The target is a bacterial DNA polymerase beta domain protein region.

Target sequence: MAVEQATIFKTPGADDPALAEIVRRLVEAYQPERIYLFGSVARGDAGAHSDYDLLVVVPDDAPLERRRSKLAYEALRGTGTAADVLVCTRSYFEDRRLLKASLPGTVQREGRLLHGA

Starting nanobody, numbered sequentially along the chain: DVQLVESGGGLVQPGGSLRLSCAASGRTFSRATMGWFRQAPGKEREFVVAIHRKDFREDAVSLEGRFTISRDNAKNTVYLQINSLRPEDTAVYYCASAGEFSFDSGGPESYFDYWGQGTLVTVSS

Backbone model:
């Protein structure tokens, strides 16, 4: 089950066109190192109107405007899909990924990688 | 357009506890990131804790969980519970708000748009 779920989210496409469009727009806006899905959709227990919870990981030297969640709000305008986008730097993620209650720690445990290089 | 007013500071004994409050005004409170910073005499202001959308909490790693942030959206109020107070915790504590926020290892102070005037906490030696 977990392997099949990870495969679906690693290659967003026809199976979830709304998520694929969200990822495409976020890649264009942020030029990120990674994008993760987390929260109820990633766990497979989302309701009919659940938001997508996304973490965008950017390089440490990304310019300030590409390190703020405001850019996501602008980039996703008009999609008609509710998405909660959080942004962190690579160092922030790596420094905290083993901390139980942190955002990176939560993503490390339950997240699904949607875009990665 | 957002106003933040801290309260609850004062003189406390080492090992004691204190709860600070930050009353917020404005319509962005429930979607805002709220945080606490502090500035000890002669030092730069430093990040303490933040609470984000969906109540994700972020702590300064060096504070070892002694500082707990919570939020009451019905009262538009953020709280900072400080436990096991030490003399080095003596500082002016500031509440801050960011309507849009990112997580950054370099300290997120530049992302916070609104600041309170601060409340002084003094831990006796």
């Amino acid at each position: 089950m977990a392997v099949e779920q990870a495969t679906i989210f690693k290659t967003p496409g026809a199976d979830d066109p709304a998520l694929a469009e969200i990822v495409r727009r976020l890649v264009e806006a942020y030029q990120p190192e990674r994008i993760y899905l987390f929260g109820s959709v990633a766990r497979g227990d989302a309701g009919a109107h659940s938001d997508y919870d996304l973490l965008v990981v950017v390089p440490d030297d990304a310019p300030l405007e590409r390190r703020r969640s405001k850019l996501a709000y602008e980039a996703l305008r008009g999609t008609g899909t509710a998405a909660d986008v959080l942004v962190c730097t690579r160092s922030y993620f790596e420094d905290r990924r083993l901390l139980k209650a942190s955002l990176p720690g939560t993503v490390q445990r339950e997240g699904r990688l949607l875009h990665g290089a | 357009d957002v106003q933040l007013v801290e309260s609850g500071g004062g003189l406390v004994q080492p090992g004691g506890s204190l709860r600070l409050s930050c009353a917020a005004s404005g319509r962005t409170f429930s979607r805002a990131t709220m945080g606490w910073f502090r500035q000890a005499p002669g030092k730069e202001r430093e990040f303490v804790v933040a609470i984000h959308r969906k109540d994700f909490r972020e702590d300064a790693v060096s504070l070892e969980g002694r500082f707990t942030i919570s939020r009451d959206n019905a009262k538009n109020t953020v709280y900072l519970q400080i436990n096991s107070l030490r003399p080095e915790d003596t500082a002016v504590y500031y509440c801050a708000s960011a309507g849009e926020f990112s997580f950054d290892s370099g300290g997120p102070e530049s992302y916070f748009d609104y600041w309170g005037q601060g409340t002084l906490v003094t831990v006796s030696s």

All structures and effects on binding described here come from computation, not experiment.

## G99L

What happens when glycine 99, in the binder's CDR3 loop, becomes leucine?

Predicted binding is essentially unchanged. Neither residue keeps a steady contact with the target, so the added hydrophobic side chain apparently has nothing to rest against. The starting nanobody remains the parent sequence, on which the next mutant is built.

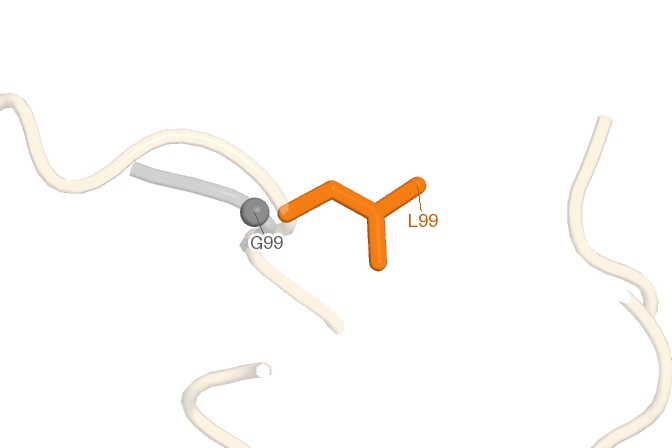
G99L, with no target residue near enough to draw; close-ups show the old side chain in gray, the new in orange and target residues in blue. Throughout, dashed lines are the polar contacts of just the one model drawn; the text counts only contacts that most of the models share.

## D104E

Does lengthening an acidic CDR3 side chain with D104E matter?

Affinity is expected to stay about the same, and the substitution is not kept. Binder D104 forms a salt bridge with target R67, which glutamate only brushes. A new hydrogen bond from binder R53 to the backbone of target V85 may offset the loss.

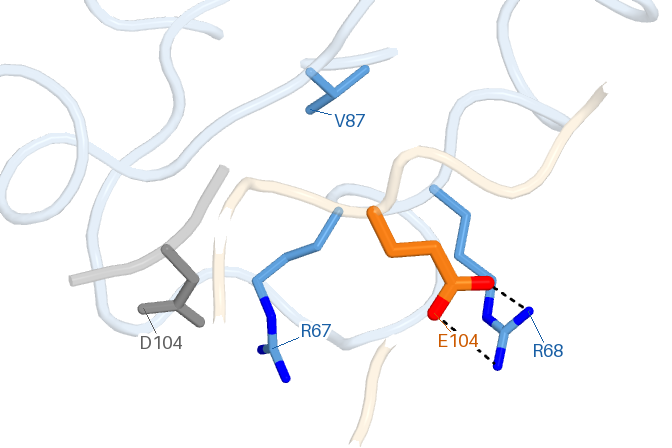
D104E beside target R67, R68 and V87.

## F101L

How does the complex respond to F101L, which swaps a CDR3 ring for a branched side chain?

The substitution is predicted to destabilize it. Binder F101 hydrogen-bonds to target S69 through its backbone, whereas the mutant cannot be placed reliably. Leucine has the same backbone groups, so these contacts do not explain the result.

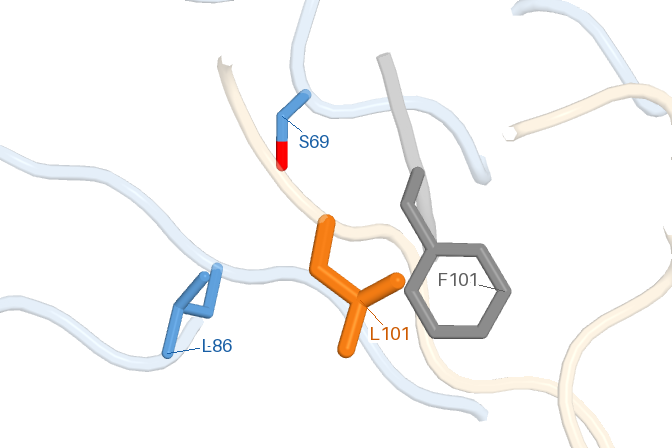
F101L with target S69 and L86.

## F103H

What does a different aromatic ring do in the CDR3 substitution F103H?

It is predicted to impair binding. Binder F103 lies against target L86, C88, Y92 and L103, with backbone hydrogen bonds to V87 and T89. The mutant's binding mode is uncertain, but a smaller, more polar ring plausibly suits this hydrophobic patch less well.

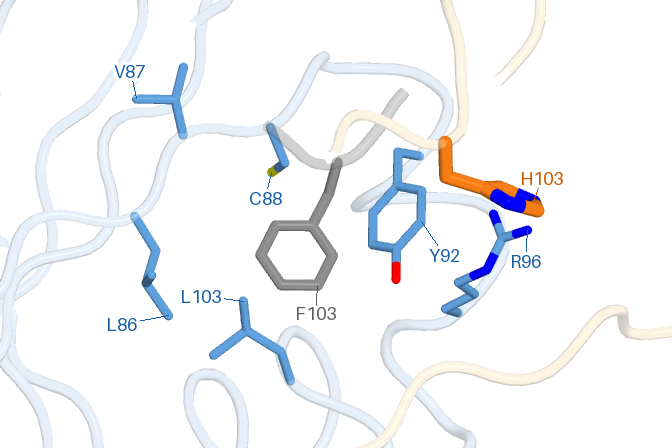
F103H among target L86, V87, C88, Y92, R96 and L103.

## S102I

What follows when S102I makes a small polar CDR3 residue larger and hydrophobic?

This is expected to enhance affinity greatly, and the mutant becomes the parent sequence. Serine hydrogen-bonds to the backbone of target R67 and touches V87; isoleucine instead leans on target R68, whose long side chain offers nonpolar surface.

Elsewhere, binder R53 now meets target L86, binder E100 meets target R68, and binder R57 gains a backbone hydrogen bond with target A101. Binder F103 loses its backbone bond to target V87. The benefit may therefore come from a wider resettling of the interface.

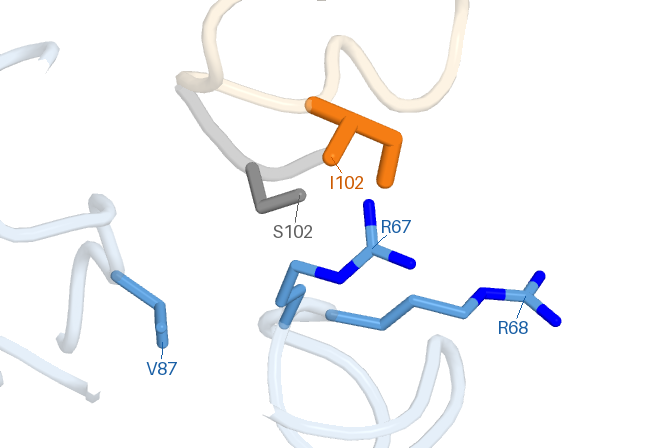
S102I near target R67, R68 and V87.

## E100Q

What is the effect of removing a CDR3 charge with E100Q?

The mutant is predicted to bind far more weakly than the new parent sequence. Binder E100 rests against target R68 and forms a salt bridge with it, while glutamine makes only a hydrogen bond. Since the side chains are similar in size, charge is the likely difference.

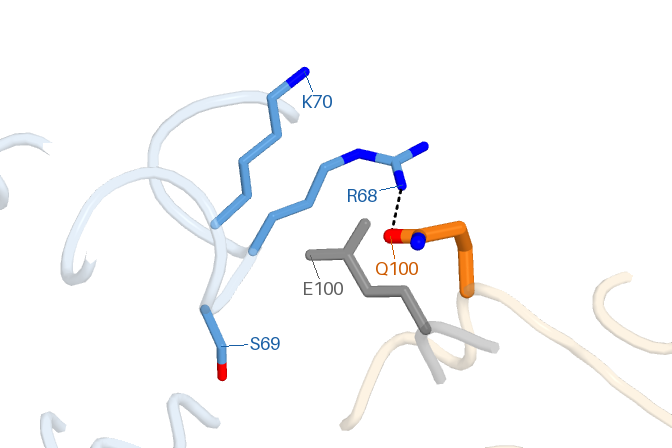
E100Q with target R68, S69 and K70.

## G107P

How does G107P, exchanging flexible glycine for rigid proline in CDR3, fare?

It is predicted to stabilize the complex, so the parent sequence now carries S102I+G107P. Neither residue touches the target consistently, leaving no explanation in the contacts. Proline might help by restricting the loop to shapes suited to binding.

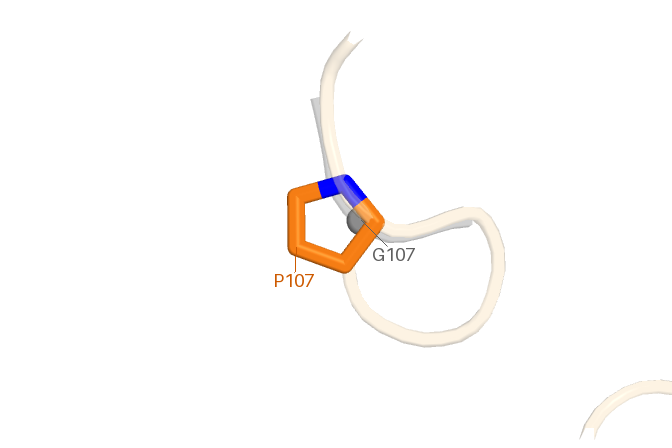
G107P, with no target residue close enough to show.

## F103I

What if CDR3 position 103 stays hydrophobic but has no ring, as in F103I?

The substitution is expected to reduce affinity sharply. Phenylalanine here contacts target V87, C88 and Y92, with a backbone bond to T89; isoleucine contacts L86 and Y92 and bonds to the V87 backbone. Binder E100 also loses its hold on target R68, and binder D104 its contact with target T89. Hydrophobicity alone seems insufficient, and the ring may help position the surrounding loop.

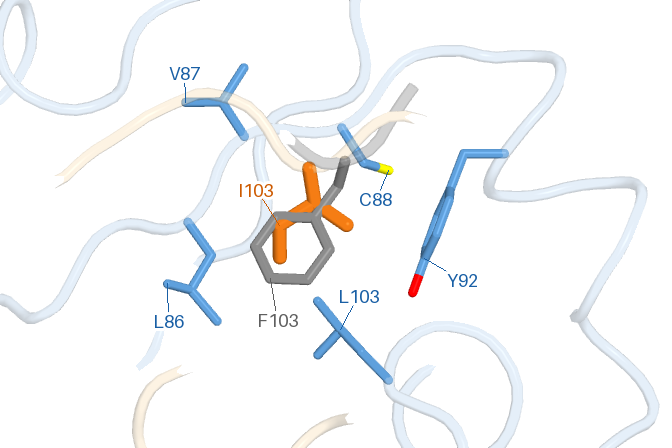
F103I among target L86, V87, C88, Y92 and L103.

## S105G

What comes of trimming a CDR3 serine to glycine with S105G?

It is predicted to destabilize the complex severely. Serine only grazes target T89, S91 and Y92, and glycine grazes Y92 and R96, yet the binder shifts. Binder R57 leaves target A101 and binder E58 loses its hydrogen bond to target Y92, although binder F101 and I102 gain contacts. Serine may support a loop shape that glycine does not maintain.

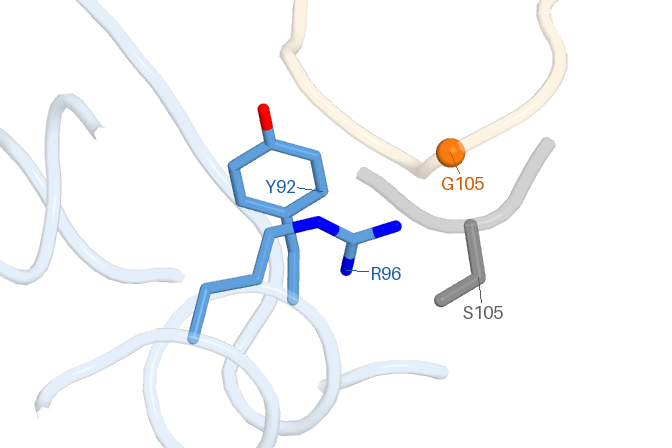
S105G beside target Y92 and R96.

## E100W

How does a bulky aromatic group in place of the CDR3 glutamate, E100W, affect binding?

It is predicted to impair binding greatly. The salt bridge with target R68 gives way to contacts with S69, K70 and Y73, plus a hydrogen bond from the tryptophan's backbone to S69. The binder moves, and although its I102 gains contacts, its R53, F56 and R57 lose interactions with target L86, F38 and A101, respectively. The new surface apparently cannot repay these losses.

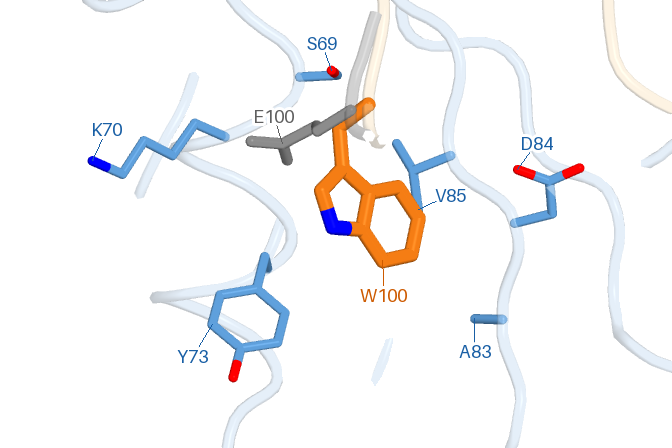
E100W with target S69, K70, Y73, A83, D84 and V85.

## R57P

What does proline do in CDR2, in the mutant R57P?

A large reduction in affinity is expected. Both residues touch target A101, but only arginine makes the backbone hydrogen bond with it, and binder E58 no longer rests on target Y92. Proline lacks an amide hydrogen and constrains the backbone, either of which could break that bond.

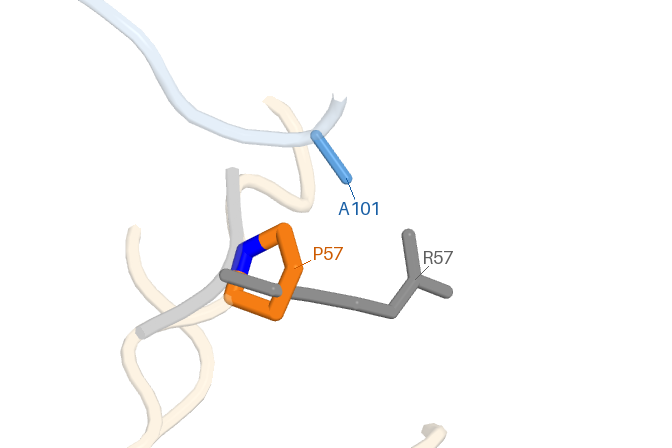
R57P next to target A101.

## F56I

What results from making an aromatic CDR2 residue aliphatic with F56I?

The complex is predicted to be strongly destabilized. Binder F56 nestles among target F38, L86, S102, L103 and T106, and no dependable placement emerges for the mutant. Isoleucine probably cannot fill this largely hydrophobic site as a broad ring does.

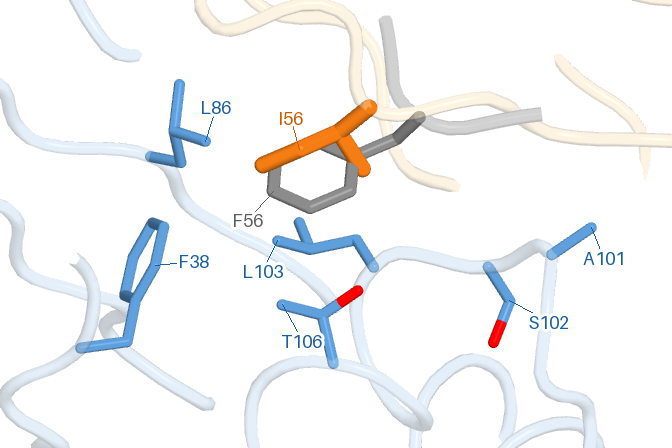
F56I among target F38, L86, A101, S102, L103 and T106.

## F103Y

Does adding a hydroxyl to the CDR3 ring with F103Y make a difference?

It leaves predicted affinity about level, and the parent sequence keeps phenylalanine. Tyrosine preserves the contacts with target V87, C88 and Y92 and the backbone bond to T89. Taken with histidine and isoleucine, this suggests that the site prefers a six-membered aromatic ring.

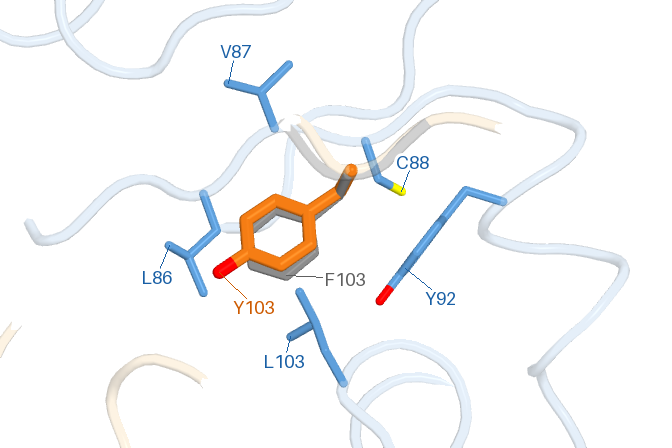
F103Y with target L86, V87, C88, Y92 and L103.

## D55E

How does a longer acidic side chain in CDR2, D55E, turn out?

It is expected to reduce affinity. Aspartate makes only glancing contact with target A101, and glutamate has no lasting partner. So small a change in contacts does not account for the result.

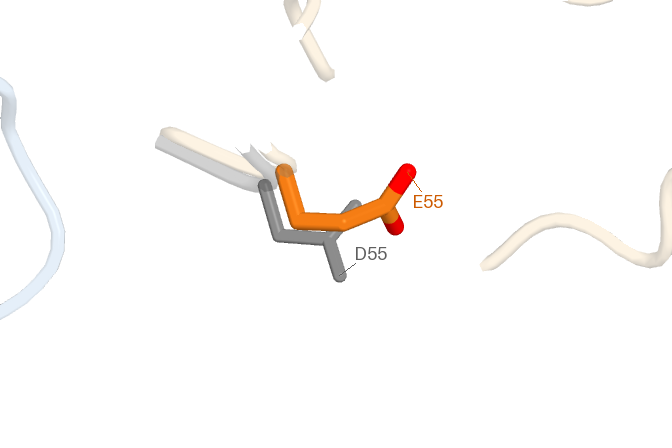
D55E, with no target residue within drawing range.

## E100Y

What happens with tyrosine at CDR3 position 100, in E100Y?

The substitution is predicted to impair binding severely. Tyrosine lies on target S69, K70 and Y73 instead of pairing with R68, and the binder is displaced. Its F101, I102 and F103 gain contacts, but its K54 stops resting on target D84 and its R57 parts from target A101. Every replacement tried here removes the negative charge, which points to the salt bridge as the important feature.

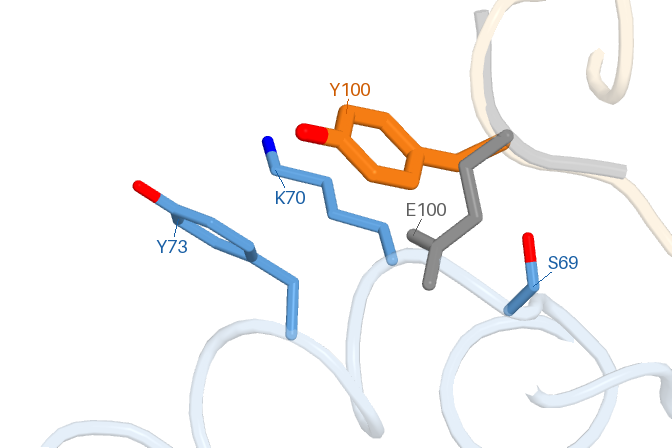
E100Y near target S69, K70 and Y73.

## S105T

What is the effect of S105T, which keeps a CDR3 hydroxyl and adds a methyl group?

It is predicted to destabilize the complex greatly. Faint contacts with target T89, S91 and Y92 become equally faint ones with Y92, D95 and R96, which explains little. Considered alongside glycine, the result suggests that the loop needs serine's particular size and backbone preferences.

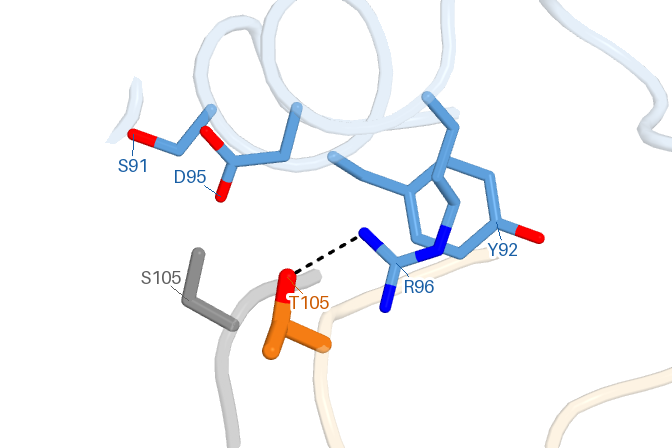
S105T beside target S91, Y92, D95 and R96.

## What this target wants

The best design overall is S102I+G107P, predicted to bind far better than the starting nanobody, with a confidently modelled interface.

Final sequence: DVQLVESGGGLVQPGGSLRLSCAASGRTFSRATMGWFRQAPGKEREFVVAIHRKDFREDAVSLEGRFTISRDNAKNTVYLQINSLRPEDTAVYYCASAGEFIFDSGPPESYFDYWGQGTLVTVSS

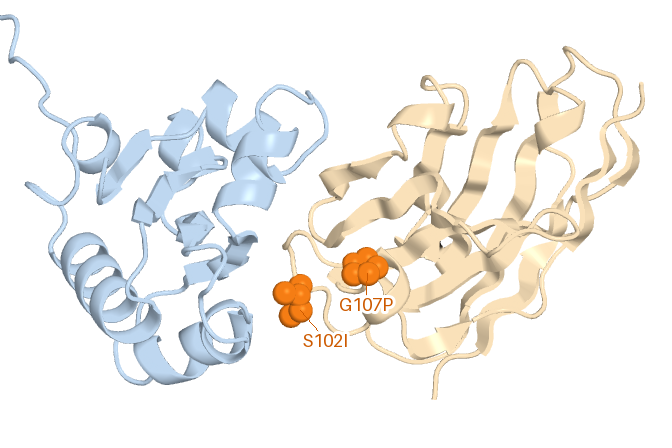
The final complex, with the target pale blue, the binder pale orange and the side chains changed by S102I+G107P as orange spheres.

The predictions favor aromatic anchors on the target's hydrophobic surface: binder F56 against target F38, L86 and L103, and phenylalanine or tyrosine at binder position 103 against target V87, C88 and Y92. Complementary charges surround them. Binder R53 and K54 pair with target D84, and K54 also with target D53, while binder E58, E100 and D104 pair with target R96, R68 and R67, respectively. Of these, E100 has the clearest support from the mutants.

The predictions also favor isoleucine at binder position 102, serine at 105, proline at 107, aspartate over glutamate at 55 and phenylalanine over leucine at 101. They argue against replacing the anchor rings with smaller side chains, removing the charge at 100, or placing proline at 57, where the backbone bonds to target A101.